User: The site on this post-transcriptional regulator from Lysinibacillus mixes nonpolar and aromatic side chains with charged ones. How can a minibinder cover such a surface when burying a charge costs it its contact with water?

The target sequence is: MSVQHQQLFEKIRPAIDSKIAEFKYYQYDAITAEELWRYCVEKKWRKKNVEQLRLHEVIATVFAVSPSDIVSFNQVEFLQGDNWFEEGNTEELKILLGPVKTS

The starting binder, 87 residues long, is: SNEEILNDDFKADKLPEPASGKPLSEKKVKKAKKASKKMFEAIEKIKREDVPDTELLDLRIKVYRKEGKKLIKAYEKKLKKLKKAKN

Folding the sequences together gives this model.
Amino acid sequence: MSVQHQQLFEKIRPAIDSKIAEFKYYQYDAITAEELWRYCVEKKWRKKNVEQLRLHEVIATVFAVSPSDIVSFNQVEFLQGDNWFEEGNTEELKILLGPVKTS
Amino acid sequence: SNEEILNDDFKADKLPEPASGKPLSEKKVKKAKKASKKMFEAIEKIKREDVPDTELLDLRIKVYRKEGKKLIKAYEKKLKKLKKAKN
Repeated sequence: MSVQHQQLFEKIRPAIDSKIAEFKYYQYDAITAEELWRYCVEKKWRKKNVEQLRLHEVIATVFAVSPSDIVSFNQVEFLQGDNWFEEGNTEELKILLGPVKTS
Repeated sequence: SNEEILNDDFKADKLPEPASGKPLSEKKVKKAKKASKKMFEAIEKIKREDVPDTELLDLRIKVYRKEGKKLIKAYEKKLKKLKKAKN
């Protein structure tokens, strides 16, 4: 298990796990605790010193995360990755996203 | 701004959209509401063993009471709408 700010992640892990359970009832079964945490660190706290955040701010951020925002964040990162076109998954992703954007 | 980012994080009263795009059944909305309640209970447990901090207790009481009430109210509104749609 390799996450940024490991000690903070473990401290609030029970809240993260409960949030993941909520996502599963909304049919976002593939979102993991590590993905939720990475989204918070890389997107929500991008310009912040995470270790200076108060614990309630960390927890409130986790509570407020929408699973669709994580999916969108992962889709943008996936489309920017070189492996996206090598795996042949583009057809399934295109069906899910609809028509490819024109330039 | 940093303050605007944190303020957006405190808007936990909006429910997520289902991944399928189809409305959730009343049963699944009730289960999601229960999972949200368990999330608040899990936060309270962190204080007891790992963070014996008076500041954390005060902040947790203020934030969790406010956000928890908002989130639970959002679920109750959703359930009422689902009941009316059956009529």

Expert: Comparing variants can suggest an answer. Each is set against the working design, the best so far, and its changes carry forward only if it improves on that design. The complexes are computer models, and every binding outcome is predicted from them rather than measured.

User: What do L6→N in helix 1 and A32→T in helix 2 do?

Expert: The starting binder has no reliable placement on the target, so neither old residue has contacts to describe. The pair is predicted to weaken binding. The variant cannot be placed reliably either, which leaves the cause open.

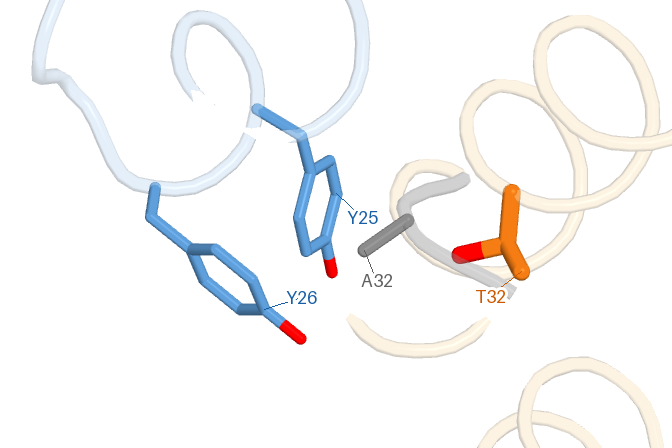
The binder change A32→T is shown with the old side chain gray, the new one orange, and target Y25 and Y26 blue. The close-ups each come from a single predicted structure, whose polar contacts are dashed; the text goes by what most predictions agree on, which may be fewer bonds.

User: What about K47→L in helix 2?

Expert: The contacts of K47 are likewise unknown. This change is predicted to strengthen binding greatly, and it enters the working design. The binder now takes a definite position, with L47 against target L55, H56 and I59. Leucine probably suits this largely nonpolar patch because it covers it without burying a charge.

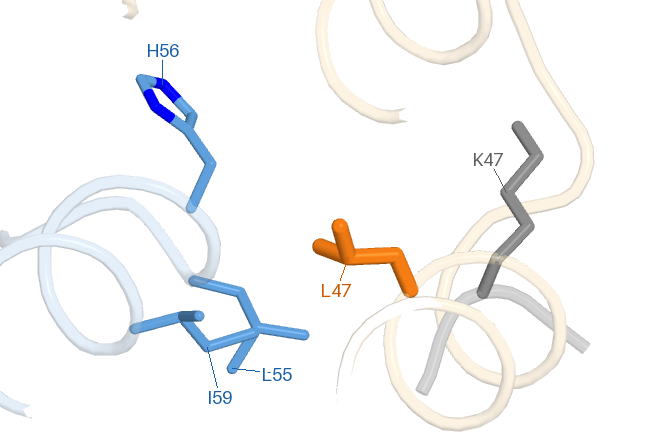
K47→L appears beside target L55, H56 and I59, with the old binder laid onto the new pose.

User: Suppose A42→L, R60→I and A85→K come together.

Expert: Binder A42 rests on target P14 and A15. In helix 3, R60 hydrogen-bonds to target H56 near the like-charged R54, while A85 makes no lasting contact. The combination is predicted to weaken binding sharply. No dependable pose remains. Leucine may be too bulky at 42, but its effect is not isolated.

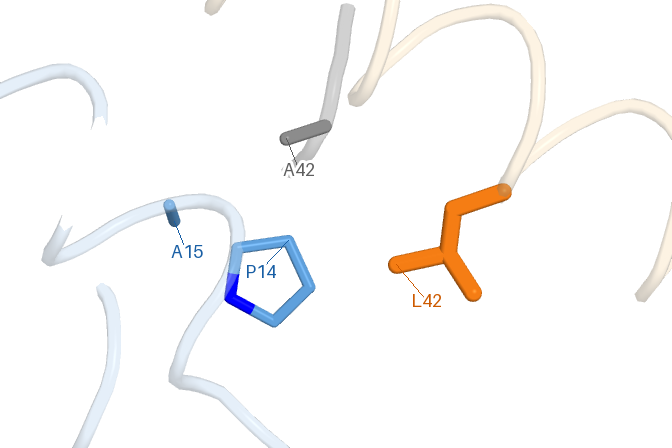
A42→L is shown with target P14 and A15, the variant overlaid on the earlier design's pose.

User: And E17→P with I43→L?

Expert: E17, in the binder's long loop, forms a backbone hydrogen bond with target Y28, and I43 in helix 2 touches target I59. Binding is predicted to weaken greatly, and the binder's placement becomes uncertain. Proline might distort the loop, or leucine's different branching might fit poorly.

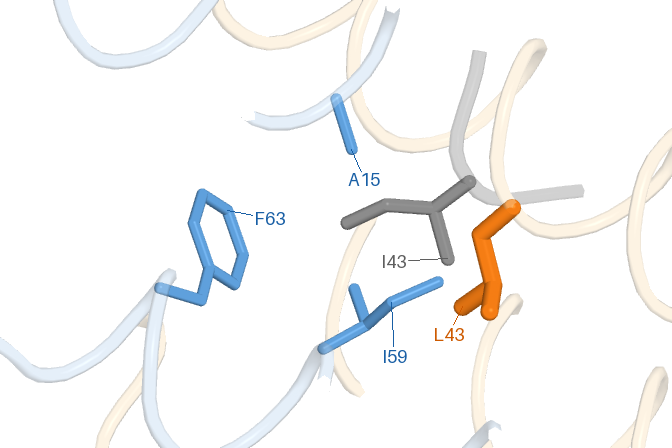
I43→L is drawn with target A15, I59 and F63.

User: How do I43→A and L71→R fare?

Expert: Binder I43 lies against target I59, and L71 in helix 3 only grazes target E22. Together they are predicted to strengthen binding by a large margin, so both are kept. R71 forms a salt bridge with target E22, while binder A43 and Y64 meet target F63. Charge pairing and a closer approach allowed by alanine could both contribute.

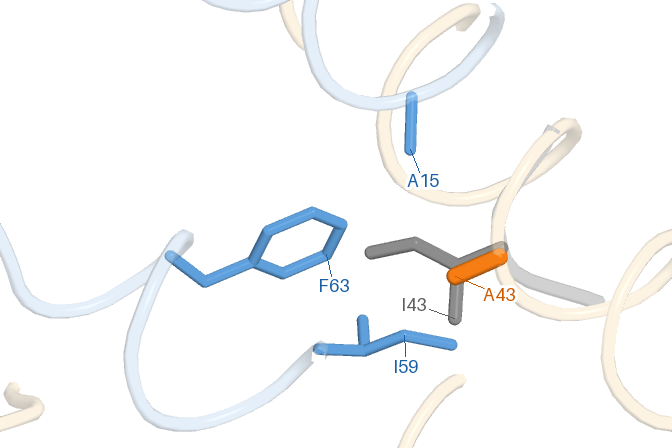
I43→A is drawn with target A15, I59 and F63.

User: What follows from S36→E, D50→A and R71→L?

Expert: In helix 2, S36 brushes target E22, and D50 touches target L55 and forms a salt bridge with target K11. Binder R71 pairs with target E22. This variant is predicted to weaken binding severely. Both salt bridges vanish, and binder E36 puts a negative charge against target E22, probably replacing attraction with repulsion.

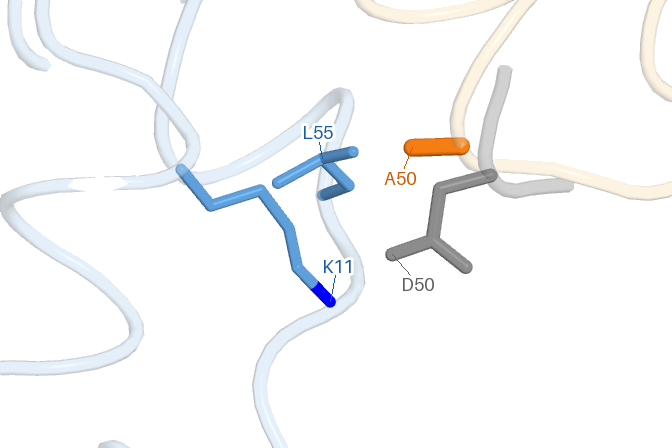
D50→A appears with target K11 and L55.

User: What if R71→L comes with E17→D?

Expert: Binder R71 has its salt bridge to target E22, and E17 its backbone bond to target Y28. A large weakening of binding is predicted, with no trustworthy pose. Losing the salt bridge is a plausible cause, though aspartate could also alter the loop's shape.

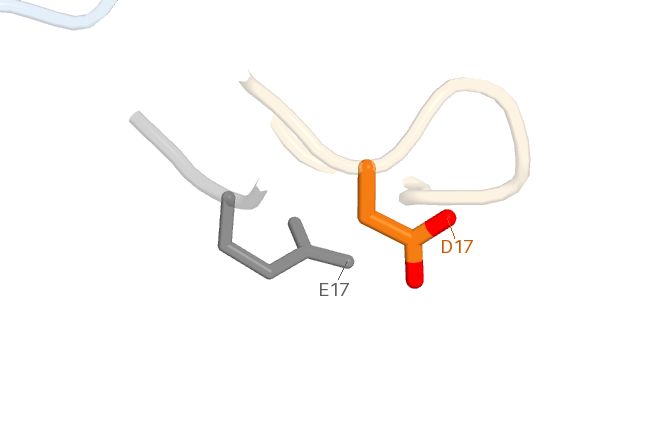
E17→D is shown with the variant laid onto the earlier design's pose and no target residue near enough to draw.

User: And R71→H alone?

Expert: Replacing only the arginine that pairs with target E22 is predicted to weaken binding greatly. H71 still hydrogen-bonds to that glutamate, but the salt bridge is gone, as is the one between binder D50 and target K11. Histidine is shorter and mostly neutral, suggesting that reach and positive charge matter here.

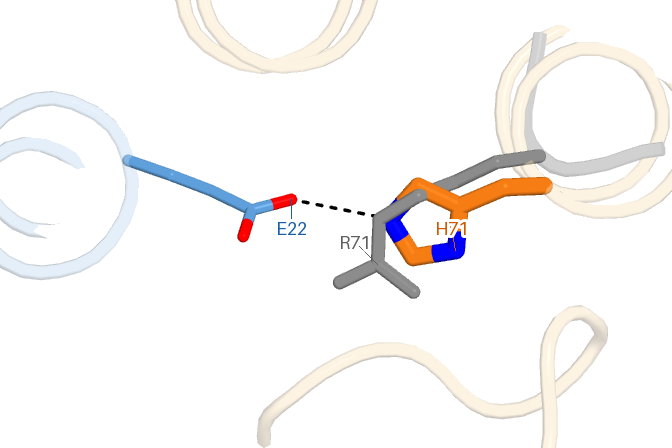
R71→H is shown beside target E22.

User: What does M39→H do in helix 2?

Expert: M39 nestles against target S18, K19 and F63. The change is predicted to weaken binding. H39 gains hydrogen bonds to target S18 and the backbone of A15, but binder A43 loses target F63, and I46 loses target L55. A rigid polar ring may disturb neighboring packing that flexible methionine permits.

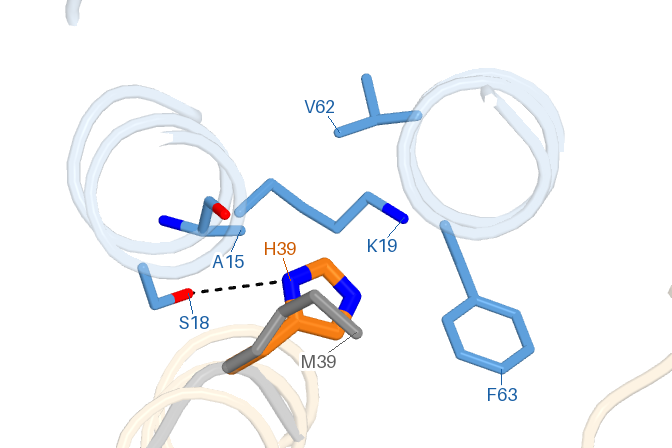
M39→H appears among target A15, S18, K19, V62 and F63.

User: How about D8→L, R60→I and Y64→F?

Expert: Binder loop residue D8 has no consistent partner. R60 bonds to target H56 near R54, and Y64 bonds to the backbone of target H56 and A60 while touching I59 and F63. The set is predicted to strengthen binding and joins the working design. L8 now covers target H56, E57 and A60, I60 touches target H56, and F64 meets target H56 and I59. Added nonpolar contact and less repulsion from target R54 may explain the gain, though no single change can be credited.

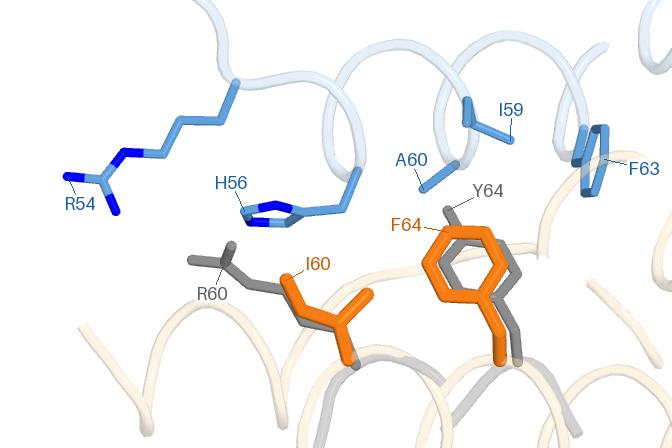
Y64→F and R60→I are drawn with target R54, H56, I59, A60 and F63.

User: What happens with K11→L and A19→Y in the binder's loop?

Expert: Binder K11 touches target A64. A19 makes backbone hydrogen bonds with target Y26 and Q27 and lies against Q27 and Y28. Binding is predicted to weaken. L11 moves to target A60, and Y19 loses those bonds, contacting target E22, F23, Y26, S66 and P67. The loop appears to rearrange, perhaps to accommodate the large ring.

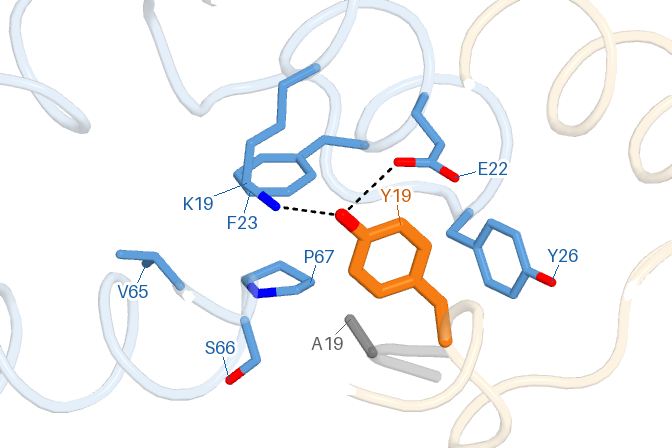
A19→Y is shown with target K19, E22, F23, Y26, V65, S66 and P67, the old binder laid onto the new pose.

User: And binder K11→G by itself?

Expert: Removing this side chain, which leans on target A64, is predicted to leave binding about the same. G11 scarcely reaches that alanine, but binder F10 gains a backbone hydrogen bond to it, possibly compensating. The working design keeps lysine.

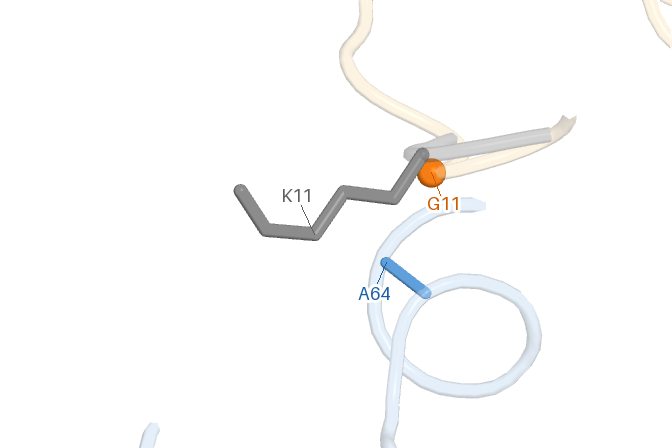
Binder K11→G appears next to target A64.

User: What comes of D9→I, P18→A and M39→L?

Expert: In the binder's loop, D9 skims target A60 and A64, and P18 sits on target Y26. M39 contacts target S18, K19 and F63. These changes are predicted to weaken binding substantially. I9 finds no stable partner, A18 makes only glancing contact, and L39 trades target K19 for A15. Binder E17 also loses its bond to target Y28, so a loosened loop may be partly responsible.

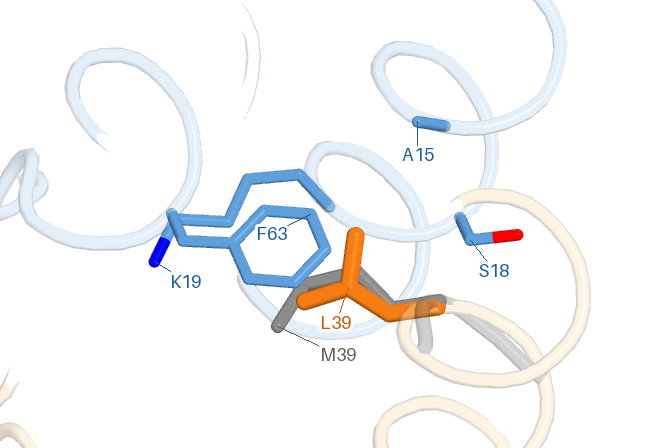
M39→L is drawn with target A15, S18, K19 and F63.

User: What about A42→I and I46→D in helix 2?

Expert: A42 faces target P14 and A15, and I46 contacts target I12. The prediction is that binding weakens. I42 retains the same partners, whereas D46 makes only faint contacts, including with target I12, L55 and I59. A carboxylate probably suits those nonpolar neighbors poorly, though bulk at 42 may also matter.

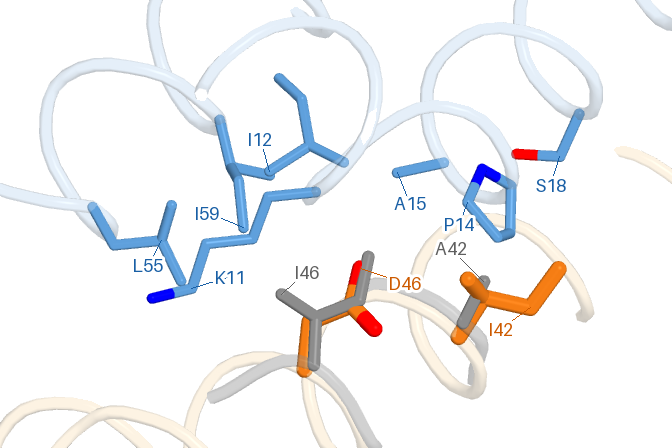
I46→D and A42→I appear with target K11, I12, P14, A15, S18, L55 and I59.

User: How does a binder with I5→V, K11→G and P52→S compare?

Expert: I5 in helix 1 touches target H56, binder K11 touches target A64, and loop residue P52 has no regular contact. Predicted binding is essentially unchanged, so the working design stands. V5 still reaches target H56, G11 grazes target A64, and S52 stays uninvolved, suggesting that little of importance is disturbed.

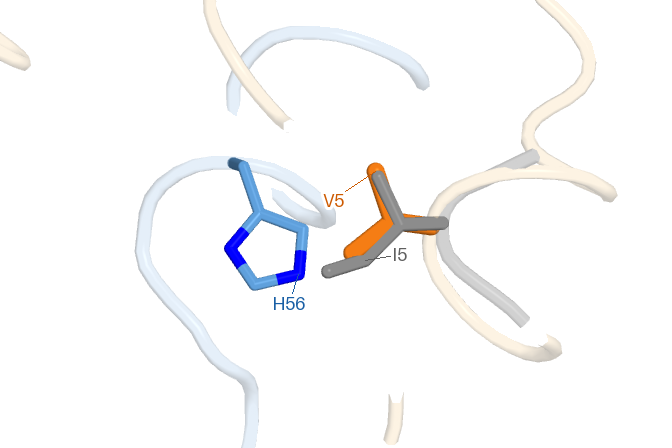
I5→V is shown beside target H56.

User: And A19→L with R71→F?

Expert: Binder A19 has its backbone bonds to target Y26 and Q27, and R71 pairs with target E22 near the like-charged K19. The variant is predicted to weaken binding. L19 preserves alanine's contacts, but F71 only brushes target E22 and F63. The missing salt bridge therefore seems the likelier cause.

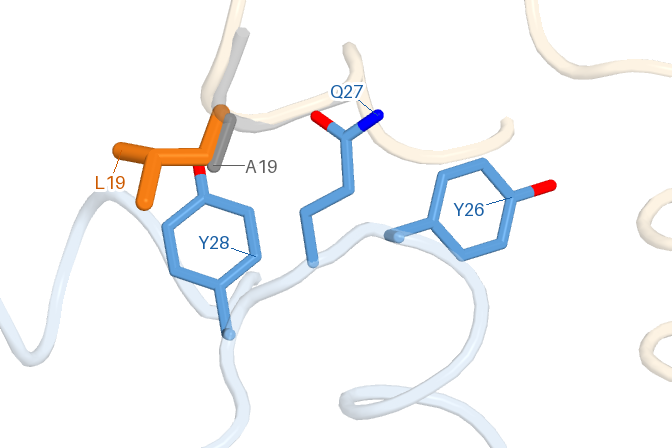
A19→L is drawn with target Y26, Q27 and Y28.

User: What do K11→M and P16→V do in the binder's loop?

Expert: Binder K11 rests on target A64, and P16 on target Y26 and P67. This pair is predicted to weaken binding. Both replacements keep those partners, and V16 adds target Y28, so the contacts do not explain the result. Losing proline's rigidity is one possibility.

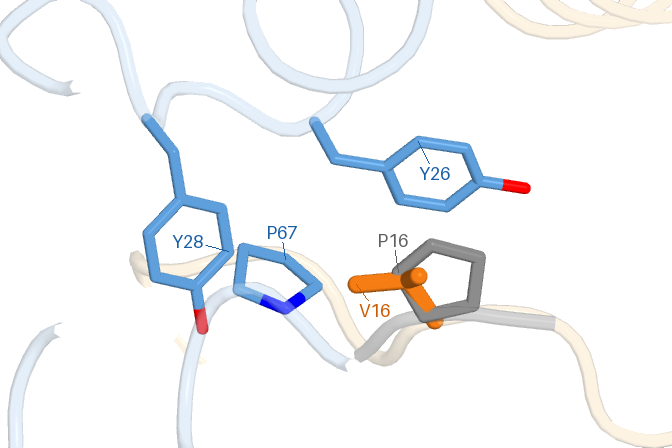
P16→V appears with target Y26, Y28 and P67.

User: Which design ranks highest overall?

Expert: It is the working design carrying D8→L, I43→A, K47→L, R60→I, Y64→F and L71→R, which is predicted to bind far more strongly than the start.

Its sequence is: SNEEILNLDFKADKLPEPASGKPLSEKKVKKAKKASKKMFEAAEKILREDVPDTELLDLIIKVFRKEGKKRIKAYEKKLKKLKKAKN

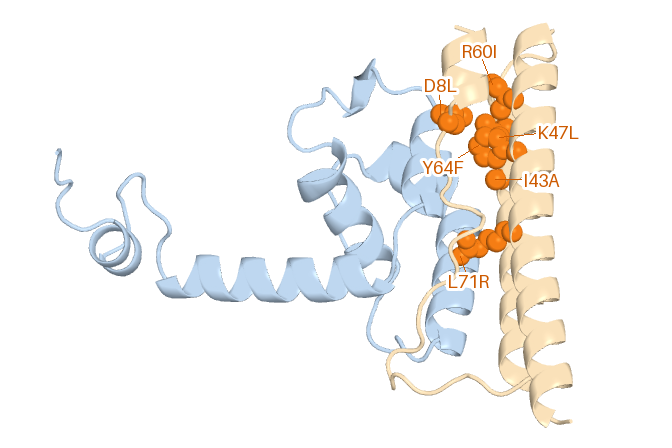
The whole final complex shows the target in pale blue and the binder in pale orange, with side chains that differ from the start as orange spheres.

User: What does this target want from a binder?

Expert: The predictions favor a nonpolar center flanked by salt bridges. Binder L47 has the clearest support in that center, covering target L55, H56 and I59. Binder L8, I60 and F64, favored as a group, gather around target H56. Flexible M39 and small A43 meet target F63, and nonpolar I46 meets target I12.

On one flank, position 71 favors a long, positive arginine reaching target E22. On the other, acidic D50 pairs with target K11, although its contribution is not isolated. The binder's loop lies along target Y26 to Y28, using P16 and P18 for packing and E17 and A19 for backbone hydrogen bonds. Binder positions 5, 11 and 52 tolerate some smaller residues.

The predictions argue against histidine at binder 39 or 71. More tentatively, because these changes come in combinations, they disfavor an acid at 36 or 46, extra bulk at 42, a large ring at 19, and removal of the prolines at 16 and 18.